A binder for this site on holo-[acyl-carrier-protein] synthase from Bacillales faces a mixed chemical problem. Arginines and acidic residues lie beside aliphatic and aromatic side chains, while a glycine-rich loop presents bare backbone. Covering nonpolar surface is generally favorable, but covering a charged or polar group strips away its water, a cost that new interactions must repay.

The target sequence is: MIEGTGIDVIEIERVEKAGKRLAERVLTDMERQEFERLEGRRRWEYLAGRYCVKEAYAKANGTGIGTNVSFQDITTVRSENGRPYLTVRREARRLHVSISHTHDLACAQVIIES

The starting design, an 82-residue minibinder, is: SLAAIAKAAVEAGNAPKSEILEAFMELAENEDKEGMKALTEAASKVKQYRDMAEDFEDVLFFKDKGWSPENMVSYLKSVYLN

Structure prediction before any mutation:
Amino acid sequence: MIEGTGIDVIEIERVEKAGKRLAERVLTDMERQEFERLEGRRRWEYLAGRYCVKEAYAKANGTGIGTNVSFQDITTVRSENGRPYLTVRREARRLHVSISHTHDLACAQVIIES
Amino acid sequence: SLAAIAKAAVEAGNAPKSEILEAFMELAENEDKEGMKALTEAASKVKQYRDMAEDFEDVLFFKDKGWSPENMVSYLKSVYLN
């Protein structure tokens, strides 16, 4: 049964203007390692996508970031076939994630299933 | 106004960080974006408040993303009280 859905969209330029400070607050250690390997547009696309995932999860879960879940509790990883999957600390429910972007925008959707 | 009082306290450089934090959280609770921005800018110019001003900038970014007053206050408490 679907228990929640969330979607988030952000301008990549806003993420770039917030800069590495935003990355420090938002990304987990694992995510930060990939962020540091990337450069230029790819770097800010990556951060924007990962930020959108965390916001989308918070919307799907119905709680804000900083109450029961922090940015550091939420990690997007890639499976062997390159598909993203979402892990959240202390979250046992099944999670689905999709990430997309244009030149200007990043978008993510999260679905929580029981 | 609370924003003007808090800004003056920051510019004088003698207010405890706890008082500046409480003022910012009250501005966030009141959805006073202009007050939040003014206090943040003032704090960014004073060395002892610079790290705090950076946290305030993060909260302003989150507000523009549509965070509620409750989420903004809870986030700040998680940063400063945990």

All structures and binding effects described here come from computation, not experiment. The binder meets the target through helix 4, helix 5 and the loop between them. Each mutant is made from the best design so far, the incumbent, and compared with it. Substitutions are always in the binder.

## Trp67→Val + Asn71→Ser

Trp67, in the binder's loop, hydrogen-bonds to target Glu55 and rests against that residue, Ile65 and Phe71. Asn71, in helix 5, only grazes target Gly64 and Ile65. Together the substitutions are predicted to destabilize the complex. No reliable bound arrangement emerges, so the new contacts are unknown. Loss of the large indole is a plausible cause, but its effect cannot be separated from that of the serine.

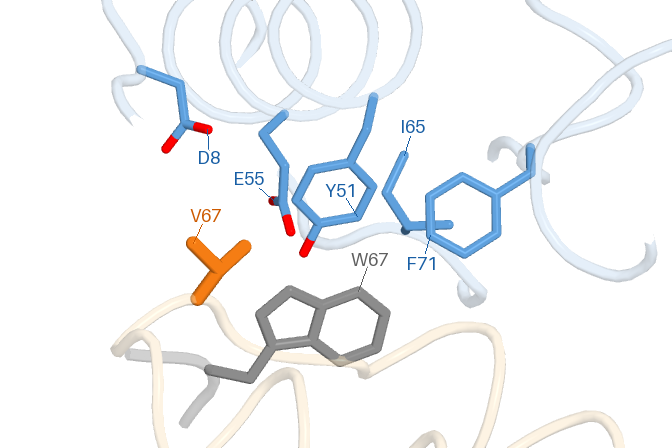
Trp67→Val, laid onto the earlier design's pose, with the old side chain in gray, the new one in orange, and target Asp8, Tyr51, Glu55, Ile65 and Phe71 in blue. Throughout, dashed lines are the polar contacts of just the one model drawn; the discussion ignores those that don't recur across predictions.

## Phe61→Leu

Phe61 projects from helix 4 among target Ile10, Arg14, Ala18, Leu22 and Tyr51. With leucine in its place, the modelled interface deteriorates. Of those partners only Arg14 remains, suggesting that the shorter, branched side chain cannot span this surface. Elsewhere, binder Asp64 gains a salt bridge to target Arg14, while target Arg25 gains contact with binder Val79 and loses its bridge to binder Asp58.

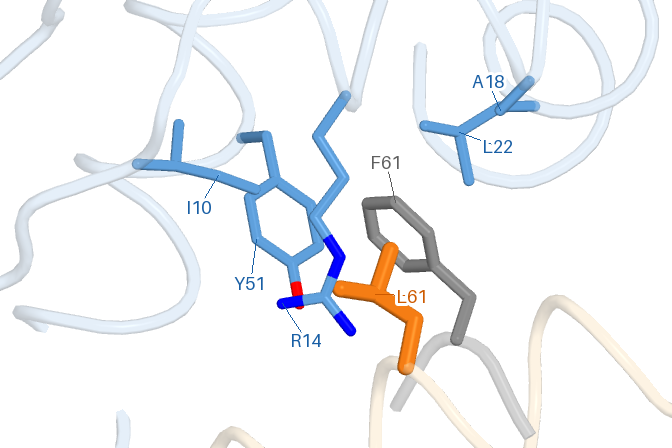
Phe61→Leu among target Ile10, Arg14, Ala18, Leu22 and Tyr51.

## Asp64→Glu + Tyr75→Val

Asp64 of helix 4 makes marginal contact with target Arg14, and Tyr75 of helix 5 lies against target Phe71. This mutant is predicted to destabilize the complex severely, and it cannot be placed on the target with confidence. Valine may be too small to replace the contact between aromatic rings, although the longer acid at position 64 could also contribute.

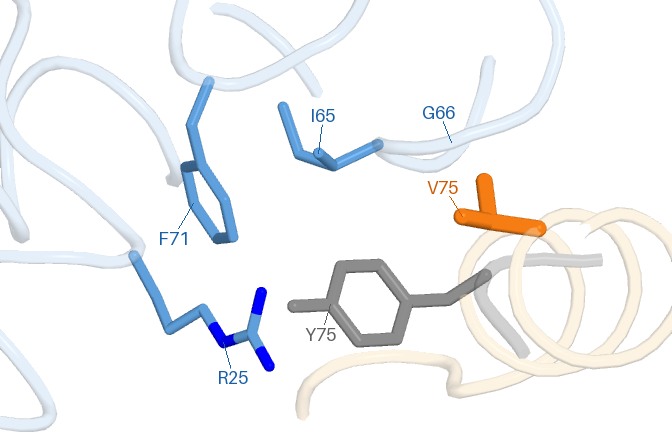
Tyr75→Val, superimposed on the earlier design's pose, with target Arg25, Ile65, Gly66 and Phe71.

## Asn71→Leu

Here binder Asn71, which skirts Gly64 and Ile65 of the target loop, is replaced alone. The modelled interface deteriorates sharply, leaving no dependable binding geometry. The sparse contacts of the asparagine do not explain so large an effect. Since serine also appears here in a less favorable mutant, the amide may suit the neighboring target backbone particularly well.

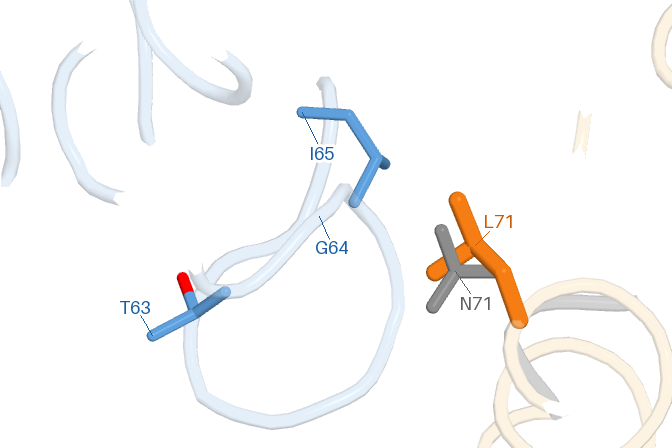
Asn71→Leu beside target Thr63, Gly64 and Ile65.

## Ser74→Gly

Ser74, on helix 5, forms a hydrogen bond to the backbone of target Gly66. Removing its side chain leaves predicted stability about the same. Glycine merely brushes target Gly66 and Thr67, but binder Asn71 now settles against target Gly64 and Ile65, which may offset the missing bond. The substitution is not carried forward.

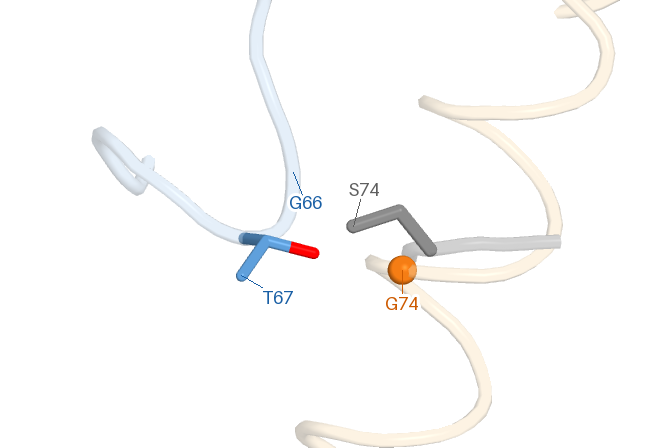
Ser74→Gly opposite target Gly66 and Thr67.

## Asp55→Thr

Asp55 of helix 4 forms salt bridges with target Arg21 and Arg25. The modelled interface is essentially unchanged by threonine, and the starting design remains the incumbent. Thr55 hydrogen-bonds to target Arg25, while binder Asn71 gains contact with target Gly64 and a hydrogen bond to the Ile65 backbone. A neutral polar group apparently serves about as well as a charge here.

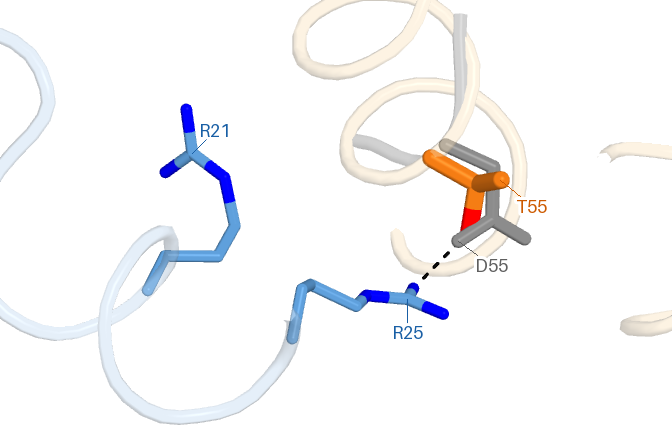
Asp55→Thr with target Arg21 and Arg25.

## Asp58→Val + Lys65→Leu

Both positions lie on helix 4. Asp58 pairs with target Arg21 and Arg25. Lys65 forms a salt bridge with target Asp8, hydrogen-bonds to the Val9 backbone and lies along Ile10 and Tyr51. The double substitution is predicted to stabilize the complex greatly, and the mutant becomes the incumbent.

Val58 now presses against target Arg21 and Leu22, and Leu65 against target Ile10, Arg14 and Tyr51. Binder Phe61 also reaches target Val15, binder Trp67 gains a hydrogen bond to target Tyr51, and binder Ser74 rests on target Gly66. The original charges probably cost more to dehydrate than their salt bridges return, whereas aliphatic groups cover nonpolar surface without that penalty. Neither substitution is tested alone, so the gain belongs to the pair.

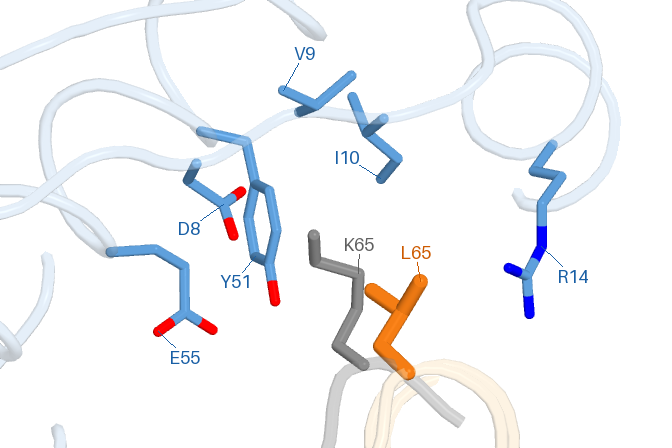
Lys65→Leu among target Asp8, Val9, Ile10, Arg14, Tyr51 and Glu55.

## Phe62→Tyr

In the incumbent, Phe62 of helix 4 sits among target Leu22, Tyr51 and Phe71. Adding a hydroxyl to its ring makes the modelled interface deteriorate markedly. Tyrosine keeps Leu22 and Phe71 but loses Tyr51. The likely explanation is that this largely nonpolar patch offers the hydroxyl neither room nor a hydrogen-bonding partner.

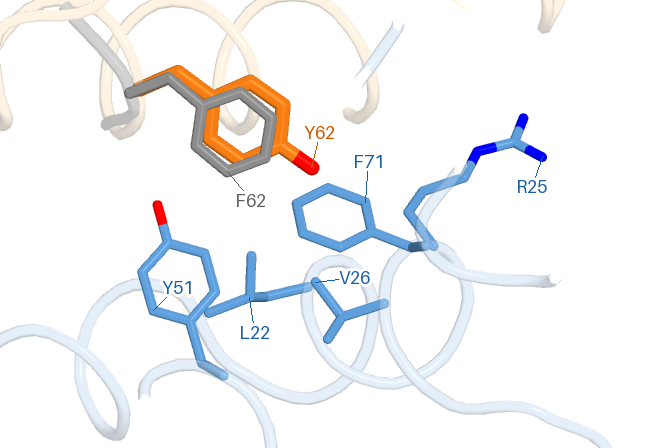
Phe62→Tyr with target Leu22, Arg25, Val26, Tyr51 and Phe71.

## Ser74→Thr

Binder Ser74 now lies against target Gly66. Threonine, larger by a methyl group, is predicted to destabilize the complex. It touches both Gly66 and Thr67 of the target, but binder Trp67 loses its hydrogen bond to target Tyr51. Extra bulk against the target loop may shift the binder enough to disturb interactions nearby.

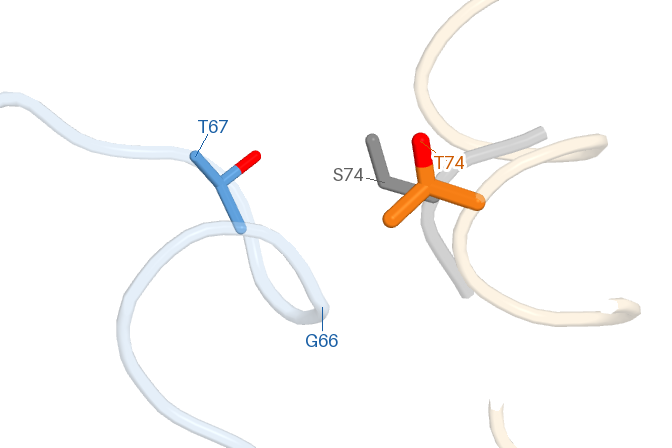
Ser74→Thr beside target Gly66 and Thr67.

## Phe61→Met

The ring of binder Phe61 contacts target Ile10, Arg14, Val15, Ala18, Leu22 and Tyr51. Methionine makes no appreciable difference to predicted stability, and phenylalanine is retained. Met61 touches only target Arg14 and Leu22, and binder Ser74 loses its packing against target Gly66, so the contacts alone do not explain this tolerance. A long, flexible nonpolar chain may preserve the part of the ring's reach that matters.

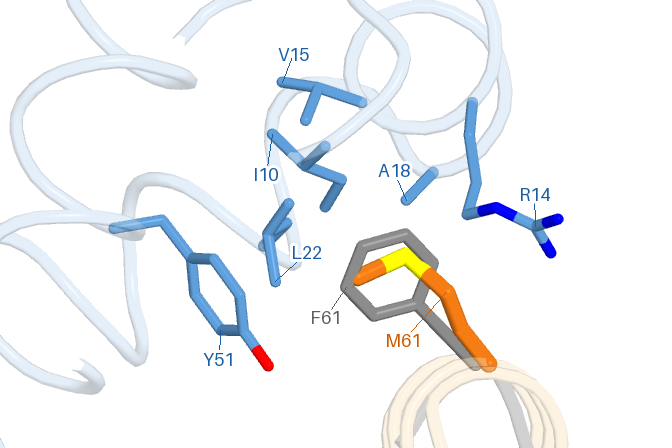
Phe61→Met among target Ile10, Arg14, Val15, Ala18, Leu22 and Tyr51.

## Ser74→Gly alongside Val58 and Leu65

Binder Ser74, resting on target Gly66, is again replaced by glycine, now with the altered helix 4. This time the modelled interface improves, and Gly74 joins the incumbent. Glycine itself scarcely meets Gly66, but its neighbors engage: binder Glu70 contacts target Thr67, binder Asn71 contacts target Gly64, and the backbones of binder Tyr75 and target Gly66 share a hydrogen bond. Removing the side chain seems to let helix 5 approach the loop. In the starting design the same substitution sacrifices a serine hydrogen bond, which may be why it is neutral there.

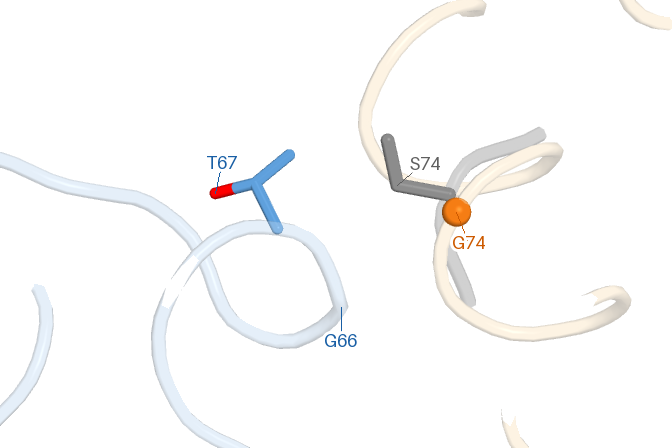
Ser74→Gly next to target Gly66 and Thr67.

## Ser78→Gln

Ser78, a turn further along helix 5, has no persistent contact with the target. Glutamine is predicted to stabilize the complex and is carried forward. It lies against target Gly66 and Ser70 and hydrogen-bonds to the Val69 backbone, presumably bridging a gap that serine cannot. Binder Val79 also meets target Arg25, although binder Phe61 loses target Val15 and binder Tyr75 loses its backbone bond to target Gly66.

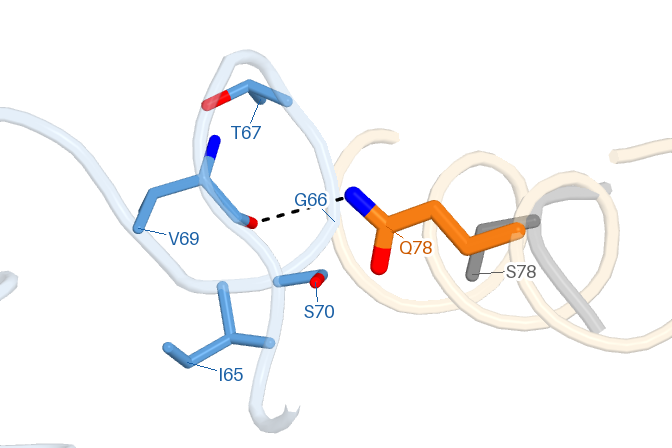
Ser78→Gln with target Ile65, Gly66, Thr67, Val69 and Ser70.

## Glu54→Asp + Trp67→Ser

Glu54 of helix 4 lies along target Arg21 and forms a salt bridge with it. Binder Trp67 hydrogen-bonds to target Tyr51 and Glu55 and covers Glu55, Ile65 and Phe71. When both are shortened, the modelled interface deteriorates badly. Asp54 still touches Arg21 but lacks the salt bridge, and Ser67 makes no lasting target contact. Binder Gln78 also loses its bond to target Val69, and gains elsewhere do not compensate. The vacated indole site probably matters, but either substitution could contribute.

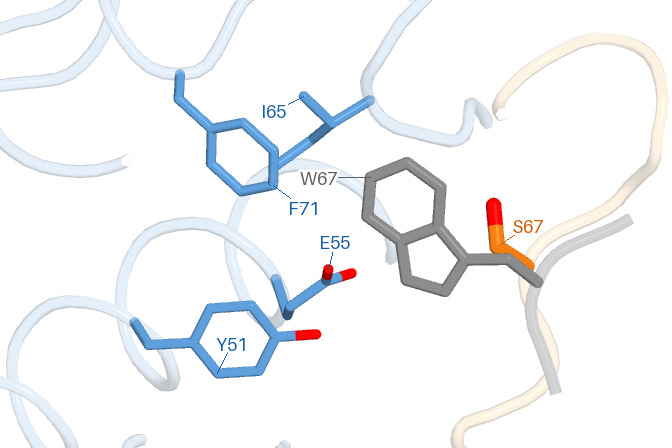
Trp67→Ser with target Tyr51, Glu55, Ile65 and Phe71.

## Gly74→Tyr

Binder Gly74 only skims target Gly66. Tyrosine here is predicted to destabilize the complex strongly. The ring contacts target Gly66 and Thr67, and binder Phe61 regains partners. However, binder Trp67 loses its bond to target Tyr51 and its packing against Glu55, and binder Glu70 parts from target Thr67. As with threonine, bulk appears to wedge helix 5 out of its preferred position.

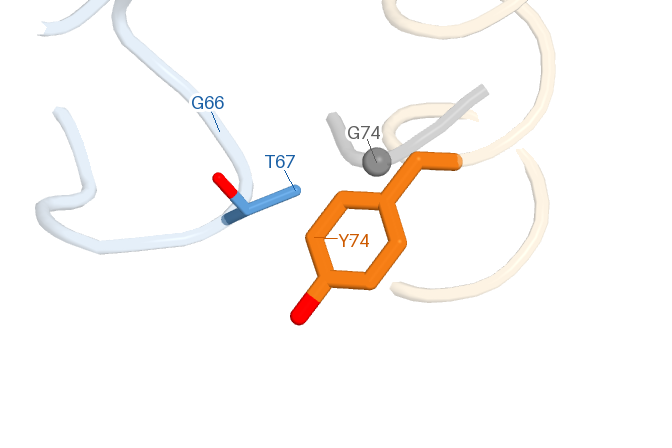
Gly74→Tyr opposite target Gly66 and Thr67.

## Phe61→Val

In the present incumbent, binder Phe61 rests on target Arg14, Ala18 and Leu22. The modelled interface deteriorates with valine, which retains just a glancing contact with Ala18. Together with the leucine and methionine results, this suggests that the position needs length as well as nonpolar character.

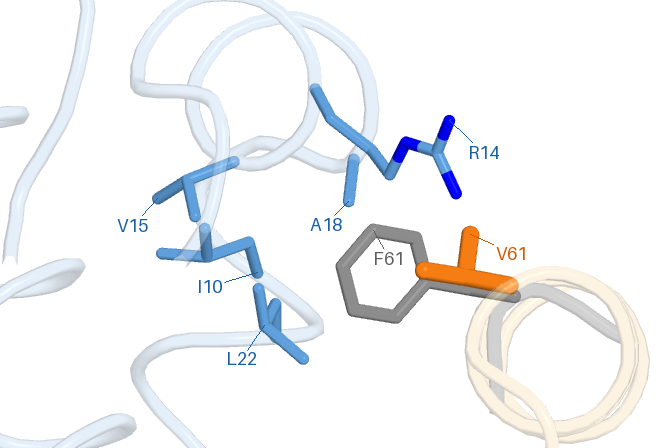
Phe61→Val with target Ile10, Arg14, Val15, Ala18 and Leu22.

## Phe61→Glu

The same binder ring, lying across target Arg14, Ala18 and Leu22, is exchanged for an acid. The substitution is predicted to destabilize the complex by a wide margin. Glu61 contacts target Arg14 and forms a salt bridge with it but abandons Ala18 and Leu22, while binder Tyr75 gains contact with target Arg25. The ion pair probably cannot repay the lost packing and the cost of bringing a carboxylate near nonpolar surface.

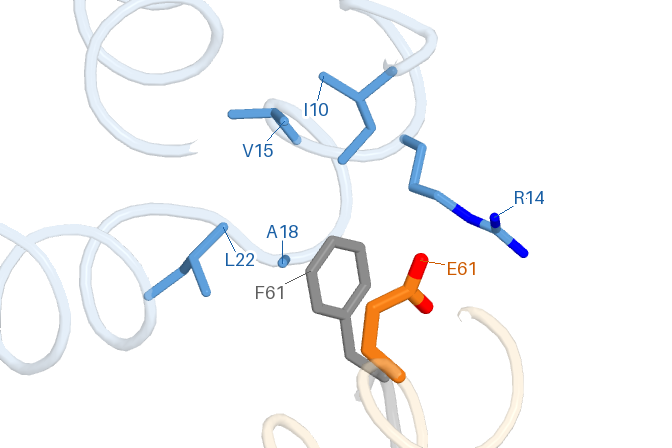
Phe61→Glu among target Ile10, Arg14, Val15, Ala18 and Leu22.

## Phe61→Leu + Phe62→Leu

On helix 4, Phe61 covers target Arg14, Ala18 and Leu22, while Phe62 covers target Leu22, Tyr51 and Phe71. With leucine at both positions, the modelled interface deteriorates steeply. Leu61 keeps only Ala18 and Leu62 keeps Tyr51 and Phe71, so neither reaches Leu22. Binder Val58 loses that residue too, and binder Asp51 and Glu54 give up contacts with target Arg21, although binder Asp64 gains a backbone hydrogen bond to target Arg14. The rings seem to seat the helix jointly, but their shares in this result are unresolved.

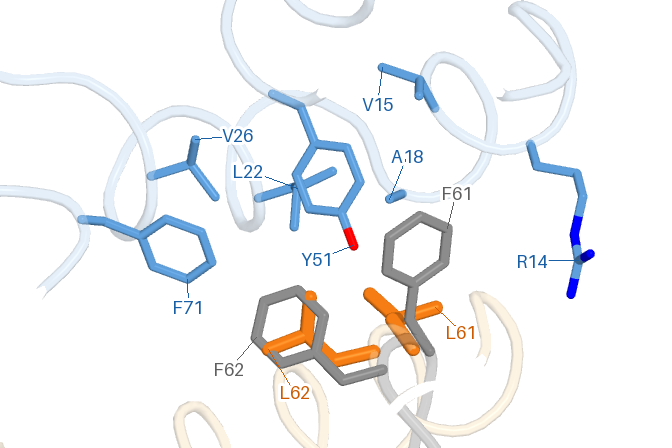
Phe61→Leu + Phe62→Leu with target Arg14, Val15, Ala18, Leu22, Val26, Tyr51 and Phe71.

## Glu70→Leu

Glu70 of helix 5 leans on target Thr67. Leucine leaves the modelled interface about as favorable as before and is not adopted. It makes no consistent contact with the target, which implies that the interaction with Thr67 contributes little.

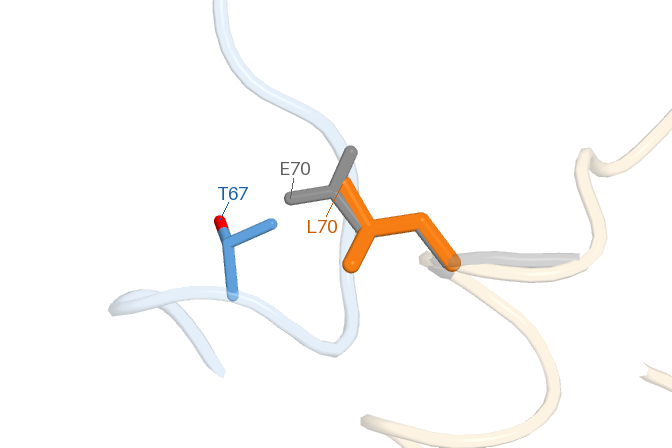
Glu70→Leu near target Thr67.

## What the predictions favor

The best design overall carries Asp58→Val + Lys65→Leu + Ser74→Gly + Ser78→Gln. Its interface is modelled with confidence, and its complex is predicted to be far more stable than that of the starting design.

Its sequence is: SLAAIAKAAVEAGNAPKSEILEAFMELAENEDKEGMKALTEAASKVKQYRDMAEDFEVVLFFKDLGWSPENMVGYLKQVYLN

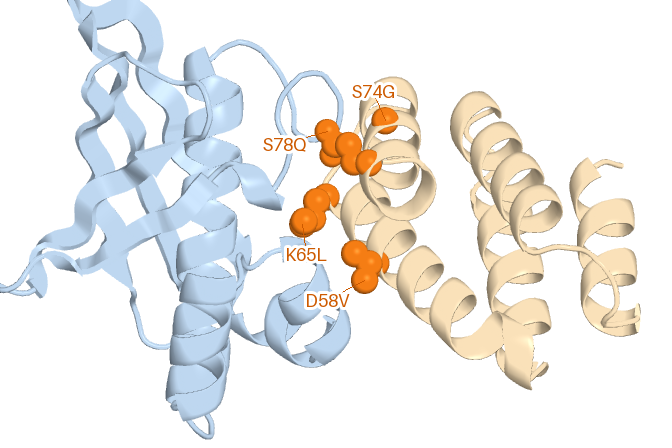
The whole final complex, with the target in pale blue, the binder in pale orange and the side chains that differ from the start as orange spheres.

The predictions favor a nonpolar face on helix 4, laid across target Ile10, Ala18, Leu22, Tyr51 and Phe71 and the flanking arginines. On the binder, Val58 and Leu65 are jointly preferred to charged residues, despite the salt bridges those can form. Position 61 calls for a long nonpolar side chain, phenylalanine or methionine, and position 62 for phenylalanine. Binder Trp67 and Tyr75 appear worth keeping, though the evidence comes only from double mutants. At the polar edge, binder Glu54 and Asp55 pair with target arginines, but the charge at position 55 seems dispensable, at least in the starting design, and position 70 tolerates leucine.

Along the target's glycine-rich loop, the predictions favor a close-fitting helix 5, with asparagine at position 71, glycine at 74 and a glutamine at 78 that reaches the target backbone. They disfavor leucine at binder position 71, added bulk at 74, a ring hydroxyl at 62, and short branched or acidic side chains at 61.